# Reshaping a minibinder for an Imm-5-like domain-containing protein

The target is an Imm-5-like domain-containing protein.

Target sequence: MTRRKIKLLDSDDLRNQLDSYYQVASQETCARFGRDLVEHLIELTGSKVGQEPDIEAGWAVSQACLAGQTRMHDVRQAGFKIHALAKQAENPLEQALLRVIGHAVATAHMKEHAMVASDYAIKLINLAYPDDLATVQKERQWQLDWWQDKTNYDRT

Starting binder sequence: EVTIEEVADYFGLDDGEVDDAIELAEKEISKASDSPDEKDKKEFFKQALKKLKEIKKKREEEN

Predicted complex (target, then binder):
Amino acid sequence: MTRRKIKLLDSDDLRNQLDSYYQVASQETCARFGRDLVEHLIELTGSKVGQEPDIEAGWAVSQACLAGQTRMHDVRQAGFKIHALAKQAENPLEQALLRVIGHAVATAHMKEHAMVASDYAIKLINLAYPDDLATVQKERQWQLDWWQDKTNYDRT
Amino acid sequence: EVTIEEVADYFGLDDGEVDDAIELAEKEISKASDSPDEKDKKEFFKQALKKLKEIKKKREEEN
């Protein structure tokens, strides 16, 4: 069971269910989850942060790592650059999204980042929709549905 | 060499979560083999563990 590292208004039941899929998933599958989670949140928020050069470079390094073409160190550095953008963010919603992106990119070298990214997605929901457990449950259900759809595991 | 800020960012820390990150780092160090593929990961988590302990000590001094 993956312990939550940030304080959230959350659905423990839904989180525990998706965690069971994460625990047995490959690093590549977890990286796909992180990438799809970021796309989902960008669509939800209308954010343009995905166009930042350090973010596009981070996805390129992440993909290269999964293909065996670069080292874990390079992916960690890409993630650190994205977290540096998060520290400079103008508002808390953008900051939370950038934290999701930084951890999603880092998942290529260590799958544990996928659950941190999923938790920061809930942080974003908590900030955008204060005290709204129904919206939290909707987001966690989206995450669970992703893991339950095995066609997401085999995309090449 | 990793910085304290980079370690905090890597683990997604807020003020209350250092012990969980320490446990993860210790687990990764013990789990990692000495094979070439695992050597870089092991070295990173050793450096991270040092910084995590520094963060913990600083927080204890503030209390």
């Amino acid at each position: 069971m993956t312990r939550r590292k940030i304080k959230l208004l959350d659905s423990d039941d839904l989180r525990n269910q998706l965690d069971s899929y994460y625990q047995v998933a490959s690093q590549e599958t977890c990286a796909r989850f992180g990438r799809d989670l970021v796309e989902h949140l960008i669509e939800l928020t209308g954010s343009k942060v995905g166009q930042e050069p350090d973010i596009e470079a981070g996805w390129a390094v992440s993909q290269a790592c999964l293909a065996g073409q670069t080292r874990m160190h390079d992916v960690r550095q890409a993630g650190f650059k994205i977290h540096a953008l998060a520290k400079q963010a103008e508002n808390p919603l953008e900051q939370a999204l950038l934290r999701v992106i930084g951890h999603a990119v880092a998942t290529a070298h260590m799958k544990e980042h996928a659950m941190v990214a999923s938790d920061y997605a809930i942080k974003l929901i908590n900030l955008a929709y204060p005290d709204d457990l129904a919206t939290v449950q909707k987001e966690r259900q989206w995450q669970l549905d992703w893991w339950q759809d095995k066609t997401n595991y085999d995309r090449t | 060499e990793v910085t304290i800020e980079e370690v905090a960012d890597y683990f997604g820390l807020d003020d209350g979560e250092v012990d969980d990150a320490i446990e993860l780092a210790e687990k990764e160090i013990s789990k990692a083999s000495d094979s070439p593929d695992e050597k870089d990961k092991k070295e990173f988590f050793k450096q991270a563990l040092k910084k995590l302990k520094e963060i913990k000590k600083k927080r204890e001094e503030e209390n």

All structures and effects on binding described here were computed, not measured, and reflect how a structure prediction model judged each interface.

## Step 1: Phe11, Glu17 and Phe44

The binder changed at three sites: phenylalanine 11 to methionine in helix 1, glutamate 17 to phenylalanine in the following loop, and phenylalanine 44 to methionine in helix 3. Phe11 had grazed the target's Lys5 and His103, Glu17 had brushed Lys5, and Phe44 had packed against Arg76.

The predicted effect was strongly negative. The binder could no longer be placed reliably, and no single change could be blamed.

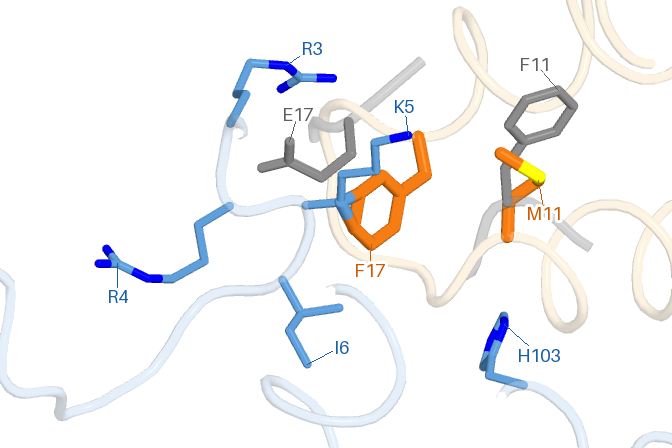
Glutamate 17 to phenylalanine and phenylalanine 11 to methionine near the target's Lys5 and His103, with old side chains gray, new ones orange and target residues blue. Only one of the repeated predictions is pictured each time, with dashes for its possible hydrogen bonds; some don't hold up in repeat predictions, and the text doesn't count them.

## Step 2: Gly16

The binder's loop took glycine 16 to tyrosine, at a position with no consistent target contact.

This ranked worse than the template, still the starting design, and gave no dependable pose. This version of the loop may have needed glycine's backbone freedom.

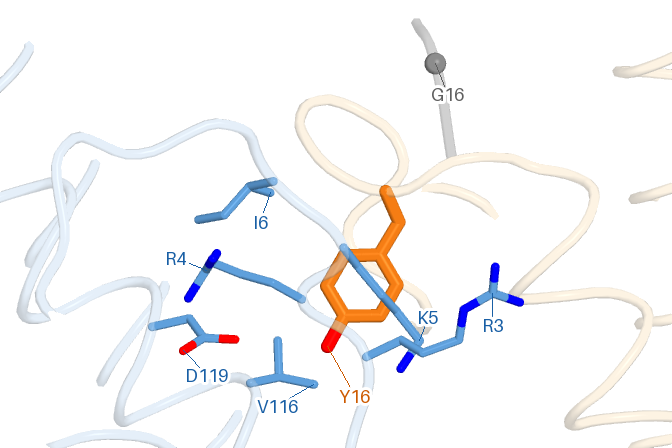
Glycine 16 to tyrosine, overlaid on the earlier pose near the target's Lys5, Val116 and Asp119.

## Step 3: Glu17

Next came glutamate 17 to methionine, where the binder only skimmed the target's Lys5.

The modelled interface deteriorated sharply, leaving the binder's position uncertain. So faint an original contact does not explain the loss.

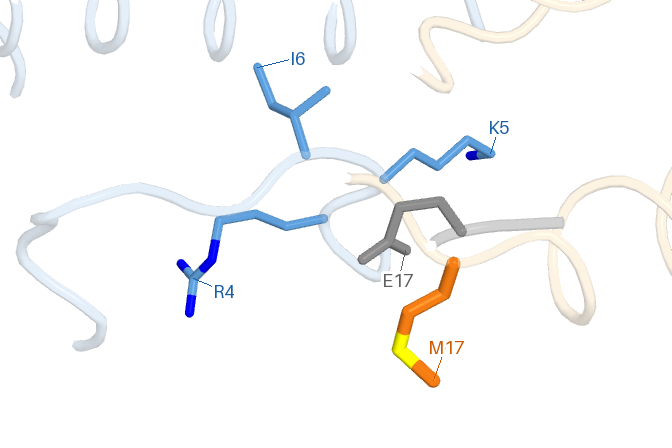
Glutamate 17 to methionine beside the target's Arg4, Lys5 and Ile6.

## Step 4: Glu6

In binder helix 1, the change was glutamate 6 to arginine. Glu6 had rested on the target's Phe80.

It was computed to be highly unfavorable, and no trustworthy pose emerged. A positive charge may suit this face poorly, since the target already presents Arg76, Lys87 and Arg99 there.

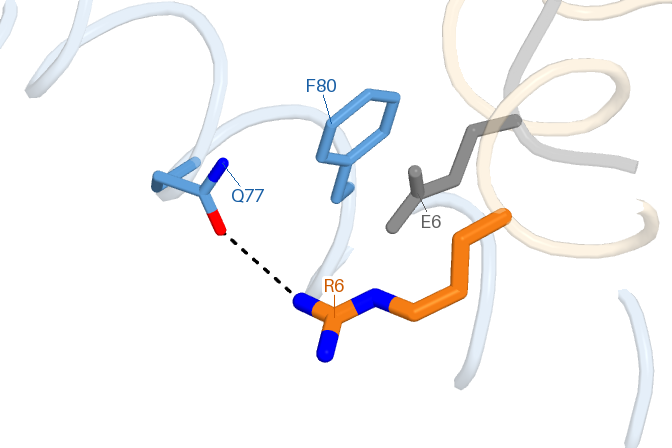
Glutamate 6 to arginine near the target's Gln77 and Phe80.

## Step 5: Phe44

This step tested phenylalanine 44 to leucine, replacing the binder ring that lay against the target's Arg76.

The variant ranked far worse and had no settled placement. A flat aromatic ring can stack against arginine's charged group, which leucine probably could not reproduce.

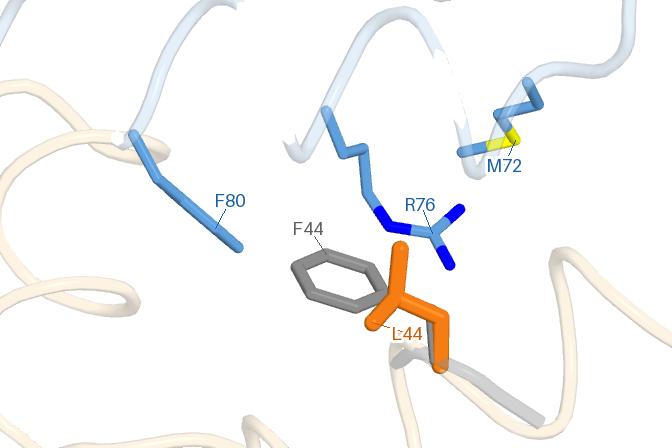
Phenylalanine 44 to leucine, overlaid on the earlier pose with the target's Met72, Arg76 and Phe80.

## Step 6: Glu6

The binder position resting on the target's Phe80 was revisited with glutamate 6 to glutamine.

The modelled interface improved, and this became the template. Gln6 kept the Phe80 contact, while the binder's Leu24 gained packing against the target's Glu112. Glutamine has nearly glutamate's shape, and a neutral amide may sit more comfortably against an aromatic ring.

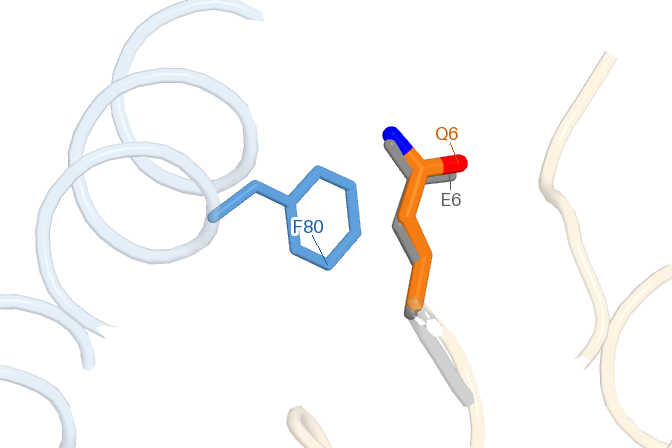
Glutamate 6 to glutamine against the target's Phe80.

## Step 7: Glu17, Asp20 and Glu23

Glutamate 17 to serine was combined with two changes in binder helix 2, aspartate 20 to asparagine and glutamate 23 to arginine. Glu17 had grazed the target's Lys5, and the other two had formed salt bridges with Arg3.

The predicted effect was about neutral, so the template stayed. Ser17 still brushed Lys5 and Asn20 packed on Arg3, but both salt bridges disappeared and Arg23 put a like charge near Arg3. Those bridges apparently contributed little, unless the changes offset one another.

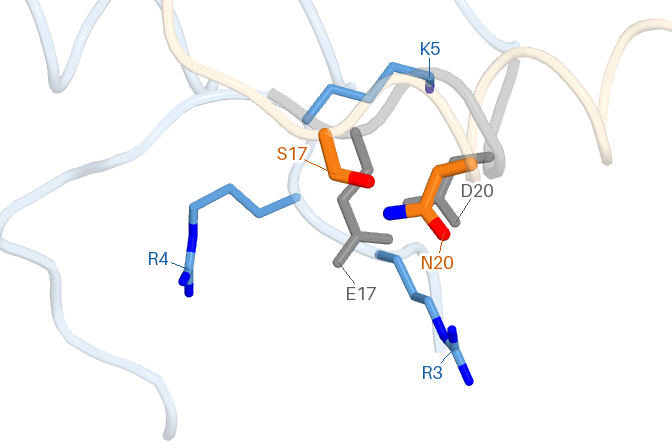
Aspartate 20 to asparagine and glutamate 17 to serine beside the target's Arg3, Arg4 and Lys5.

## Step 8: Gly16

Glycine 16 to tyrosine returned on the Gln6 template, where the binder's Gly16 made a backbone-to-backbone hydrogen bond with the target's Lys5.

The change was predicted to impair binding. Tyr16 packed on Lys5 and the binder's Phe44 gained contact with the target's Phe80, but that packing seemingly did not repay the lost hydrogen bond.

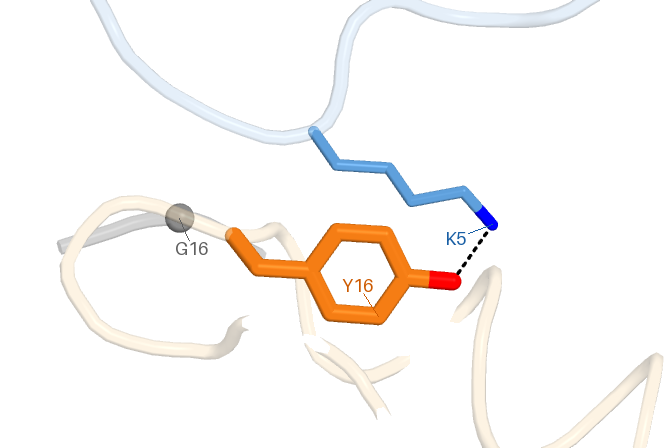
Glycine 16 to tyrosine beside the target's Lys5.

## Step 9: Tyr10, Asp15 and Glu17

The binder received tyrosine 10 to phenylalanine in helix 1, plus aspartate 15 to glutamate and glutamate 17 to proline in the loop. Tyr10 had nestled among the target's Arg76, Phe80, His109 and His113, hydrogen bonding to the last. Asp15 had packed on Lys7 and hydrogen bonded to its backbone, while Glu17 grazed Lys5.

The combination ranked better and was carried forward. Phe10 retained the packing without the hydrogen bond, Glu15 only skimmed Lys7, and Pro17 brushed Arg4 and Lys5. The binder's Asp14 gained backbone hydrogen bonds with Lys5 and Lys7, and packing on Lys123. A better-seated loop could explain the gain, though no individual change could be credited.

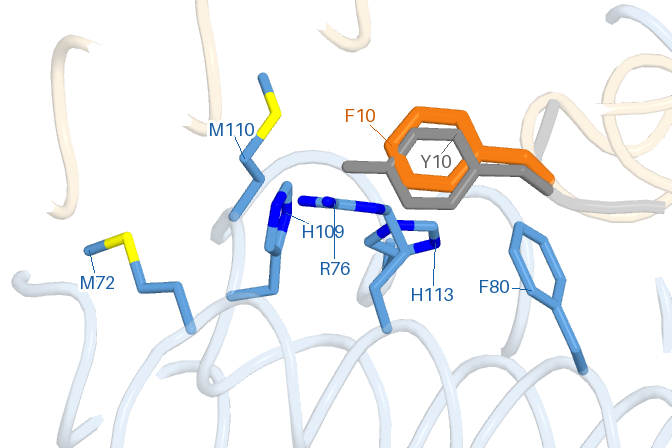
Tyrosine 10 to phenylalanine among the target's Arg76, Phe80, His109, Met110 and His113.

## Step 10: Gly16

Glycine 16 to tyrosine was tested in the revised binder loop, where Gly16 still shared a backbone hydrogen bond with the target's Lys5.

The predicted effect was positive, making this the new template. Tyr16 packed on the target's Val116 and Asp119 and hydrogen bonded to Asp119. The binder's Asp14 gained a hydrogen bond to Tyr120, and Glu15 settled against Tyr120 and Lys123. In exchange, the binder's Leu13 and Asp14 gave up contacts with Lys5 and Ile6.

The loop had thus traded some of its hold on the target's N-terminal stretch for a helical surface. Since the same change had ranked worse twice, the step 9 changes probably enabled this arrangement.

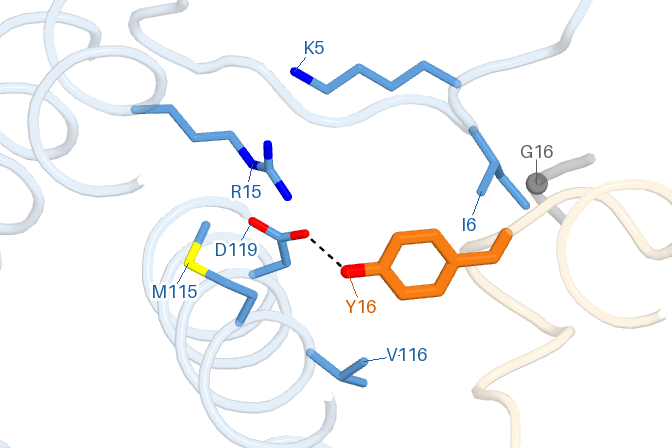
Glycine 16 to tyrosine with the target's Lys5, Val116 and Asp119.

## Step 11: Gln6, Glu15 and Leu24

This variant combined glutamine 6 to leucine, glutamate 15 to arginine and, in helix 2, leucine 24 to tyrosine. The old binder residues had packed on the target's Phe80, on Tyr120 and Lys123, and on Met110, respectively. Glu15 also had a salt bridge with Lys123.

The set was computed to be very unfavorable, and the pose shifted. Leu6 stayed on Phe80, and Tyr24 kept Met110 while adding a hydrogen bond to Glu112. Arg15, however, moved to the target's Leu8. Reversing the charge beside Lys123 was a plausible cause, but was not tested alone.

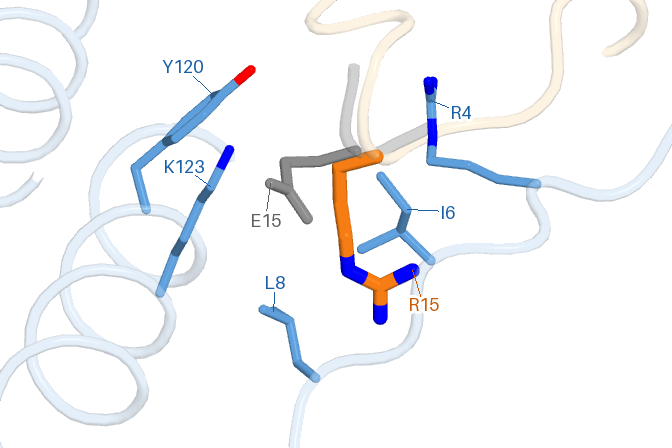
Glutamate 15 to arginine near the target's Leu8, Tyr120 and Lys123.

## Step 12: Glu15, Asp19 and Phe44

The changes were glutamate 15 to isoleucine, aspartate 19 to asparagine and phenylalanine 44 to histidine. The binder's Glu15 had engaged the target's Tyr120 and Lys123, Asp19 in helix 2 had no regular partner, and Phe44 lay on Arg76.

The design ranked much worse, with no reliable pose. Losing the salt bridge to Lys123, altering the ring on Arg76, or both could have been responsible.

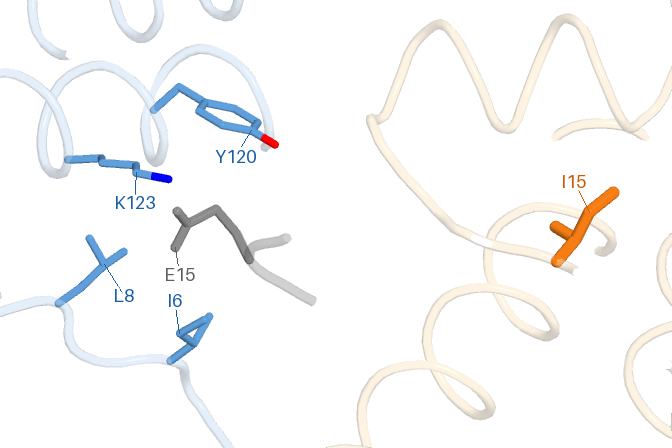
Glutamate 15 to isoleucine, overlaid on the earlier pose near the target's Tyr120 and Lys123.

## Step 13: Gln6

Glutamine 6 to isoleucine altered the binder side chain lying on the target's Phe80.

The modelled interface deteriorated markedly. Ile6 still packed on Phe80, and the binder's Leu24 picked up contact with the target's Glu112, so the contacts do not explain the drop. Isoleucine's branching near the backbone may fit this helical site less well than glutamine's flexible, polar chain.

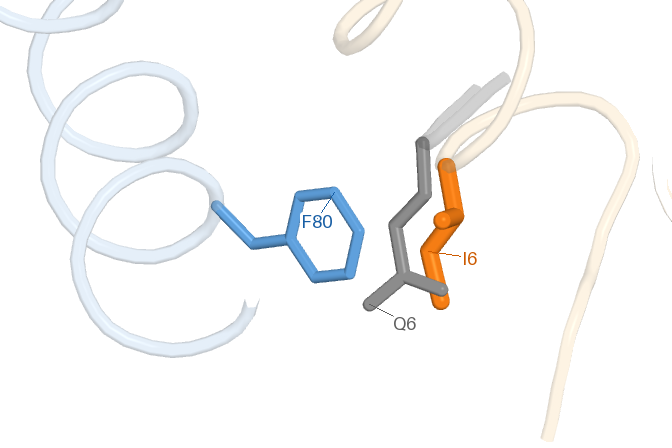
Glutamine 6 to isoleucine against the target's Phe80.

## Step 14: Phe44

Phenylalanine 44 to histidine was now made alone, at the binder's contact with the target's Arg76.

It was predicted to impair binding severely, and the placement again became uncertain. This change could by itself have accounted for step 12. Together with the leucine result, it suggested that the site needs a large nonpolar ring, which the smaller, polar histidine lacks.

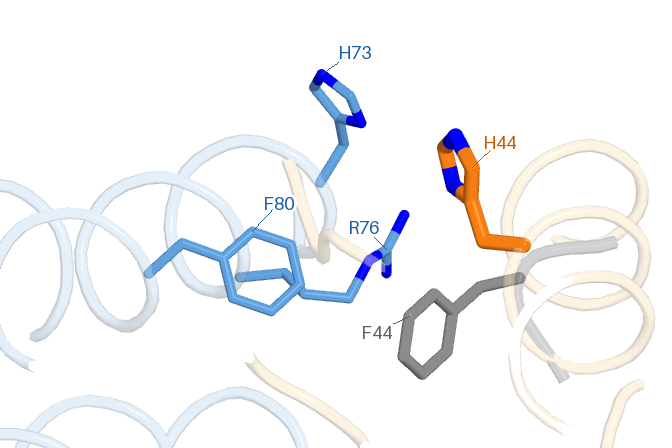
Phenylalanine 44 to histidine, overlaid on the earlier pose with the target's His73, Arg76 and Phe80.

## Step 15: Asp14, Glu28 and Phe45

Aspartate 14 to valine in the loop came with glutamate 28 to glutamine in helix 2 and phenylalanine 45 to leucine in helix 3. The binder's Asp14 had a hydrogen bond to the target's Tyr120 and a salt bridge with Lys123. Glu28 and Phe45 both packed on Met110, with Glu28 near the like-charged Glu112.

The predicted effect was heavily negative. Gln28 replaced that charge conflict with a hydrogen bond, but Val14 had no lasting contact and Leu45 scarcely reached Met110. These losses likely outweighed any benefit.

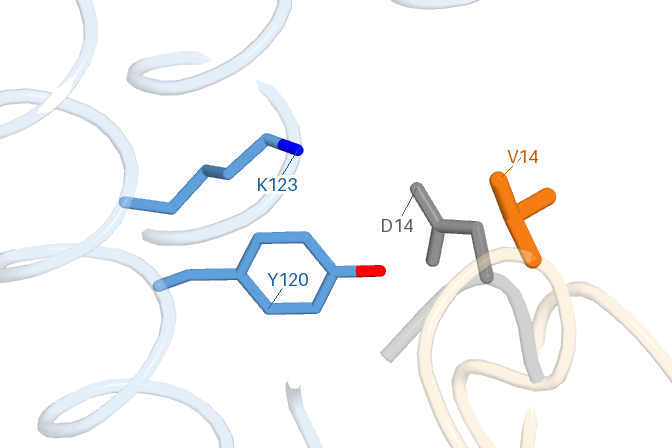
Aspartate 14 to valine near the target's Tyr120 and Lys123.

## Step 16: Phe10

Phenylalanine 10 to valine shrank a binder residue surrounded by the target's Arg76, Phe80, His109, Met110 and His113.

This ranked worse. Val10 reached only Phe80, and the binder's Lys41 lost its packing on His109 and Met110. Valine was probably too small for a pocket that either tyrosine or phenylalanine could span.

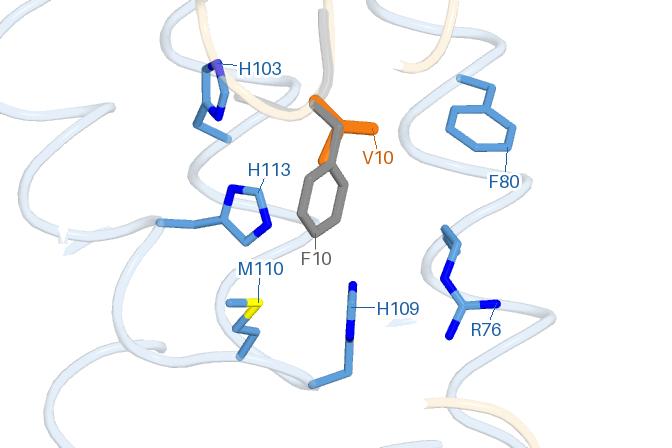
Phenylalanine 10 to valine among the target's Arg76, Phe80, His109, Met110 and His113.

## Step 17: Lys41

Binder helix 3 took lysine 41 to tyrosine. Lys41 had lain against the target's His109 and Met110.

The change was computed to be unfavorable. Tyr41 kept His109 but exchanged Met110 for Met72. A rigid ring may follow this surface less well than lysine's pliable chain.

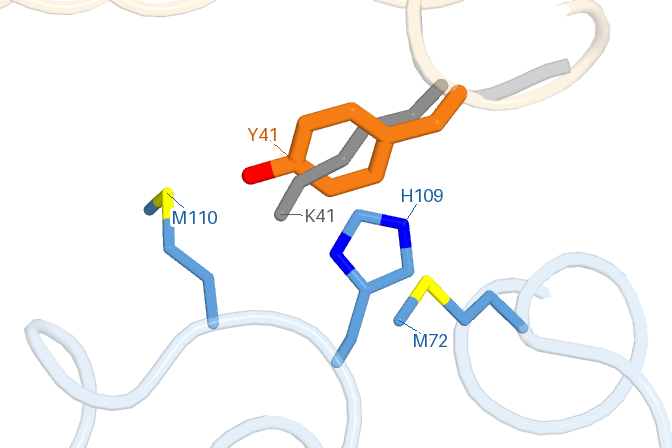
Lysine 41 to tyrosine with the target's Met72, His109 and Met110.

## Step 18: Asp14

Aspartate 14 to alanine trimmed the binder side chain that bonded to the target's Tyr120 and Lys123.

The modelled interface deteriorated. Ala14 merely grazed Tyr120, with neither hydrogen bond nor salt bridge. As valine had also lost these contacts, the carboxylate appeared to be what mattered.

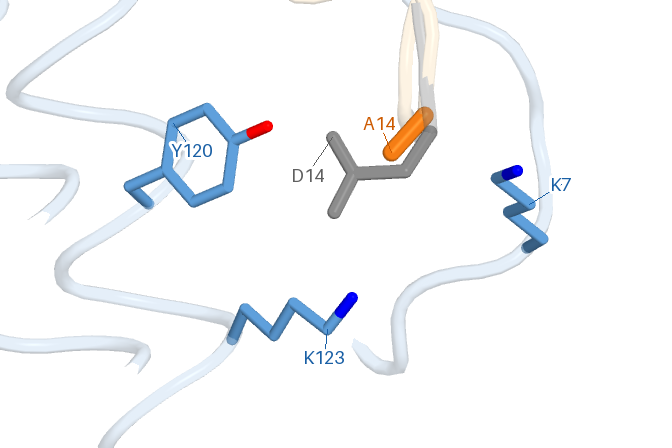
Aspartate 14 to alanine near the target's Lys7, Tyr120 and Lys123.

## Step 19: Glu15

The binder loop received glutamate 15 to proline, replacing a residue that packed on the target's Tyr120 and paired with Lys123.

The variant ranked far worse. Pro15 touched the target's Ile6 instead, and its binder neighbors suffered too: Asp14 lost packing on Tyr120, and Tyr16 on Asp119. Besides removing the charge, proline likely distorted the loop.

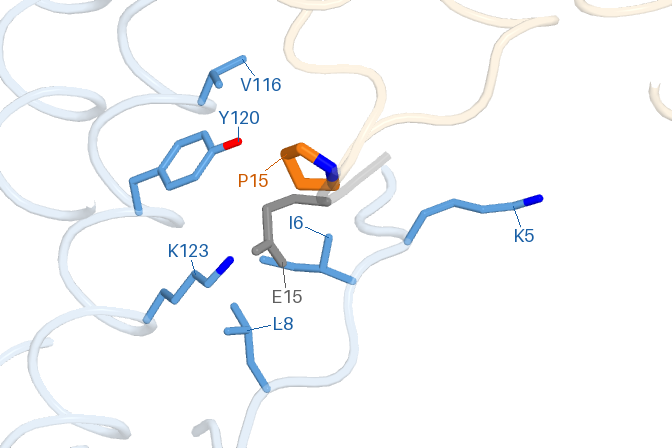
Glutamate 15 to proline near the target's Ile6, Tyr120 and Lys123.

## The final design

The best design was the step 10 template, carrying Gln6, Phe10, Glu15, Tyr16 and Pro17. It ranked far better than the start, and its interface was predicted with confidence.

Final binder sequence: EVTIEQVADFFGLDEYPVDDAIELAEKEISKASDSPDEKDKKEFFKQALKKLKEIKKKREEEN

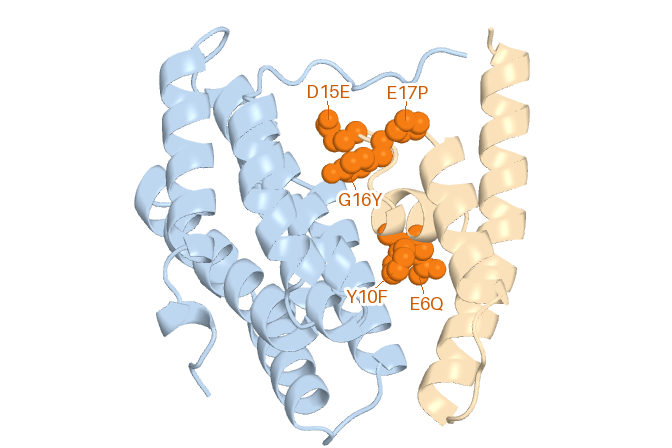
The final complex, with the target pale blue, the binder pale orange and side chains that differ from the start as orange spheres.

## What this target wants

The predictions favored an aromatic ring at binder position 10, filling the pocket among the target's Arg76, Phe80, His109, Met110 and His113. They also favored phenylalanine at 44 against Arg76, neutral, polar glutamine at 6 on Phe80, and flexible lysine at 41 on His109 and Met110.

In the binder loop, they favored acidic side chains at 14 and 15, facing the target's Tyr120 and Lys123. Tyrosine at 16 reached Val116 and Asp119, but was predicted to help only once Phe10, Glu15 and Pro17 were present.

Other binder contacts in the final model were never tested singly. Asp9 and Asp40 formed salt bridges with the target's Arg99 and Arg76, respectively, Asp37 held the Met72 backbone, and Leu24, Glu28 and Phe45 packed around Met110.

The predictions argued against a small residue at binder position 10, leucine or histidine at 44, arginine or isoleucine at 6, tyrosine at 41, methionine at 17, and replacing the acid at 14 or 15 with a nonpolar residue.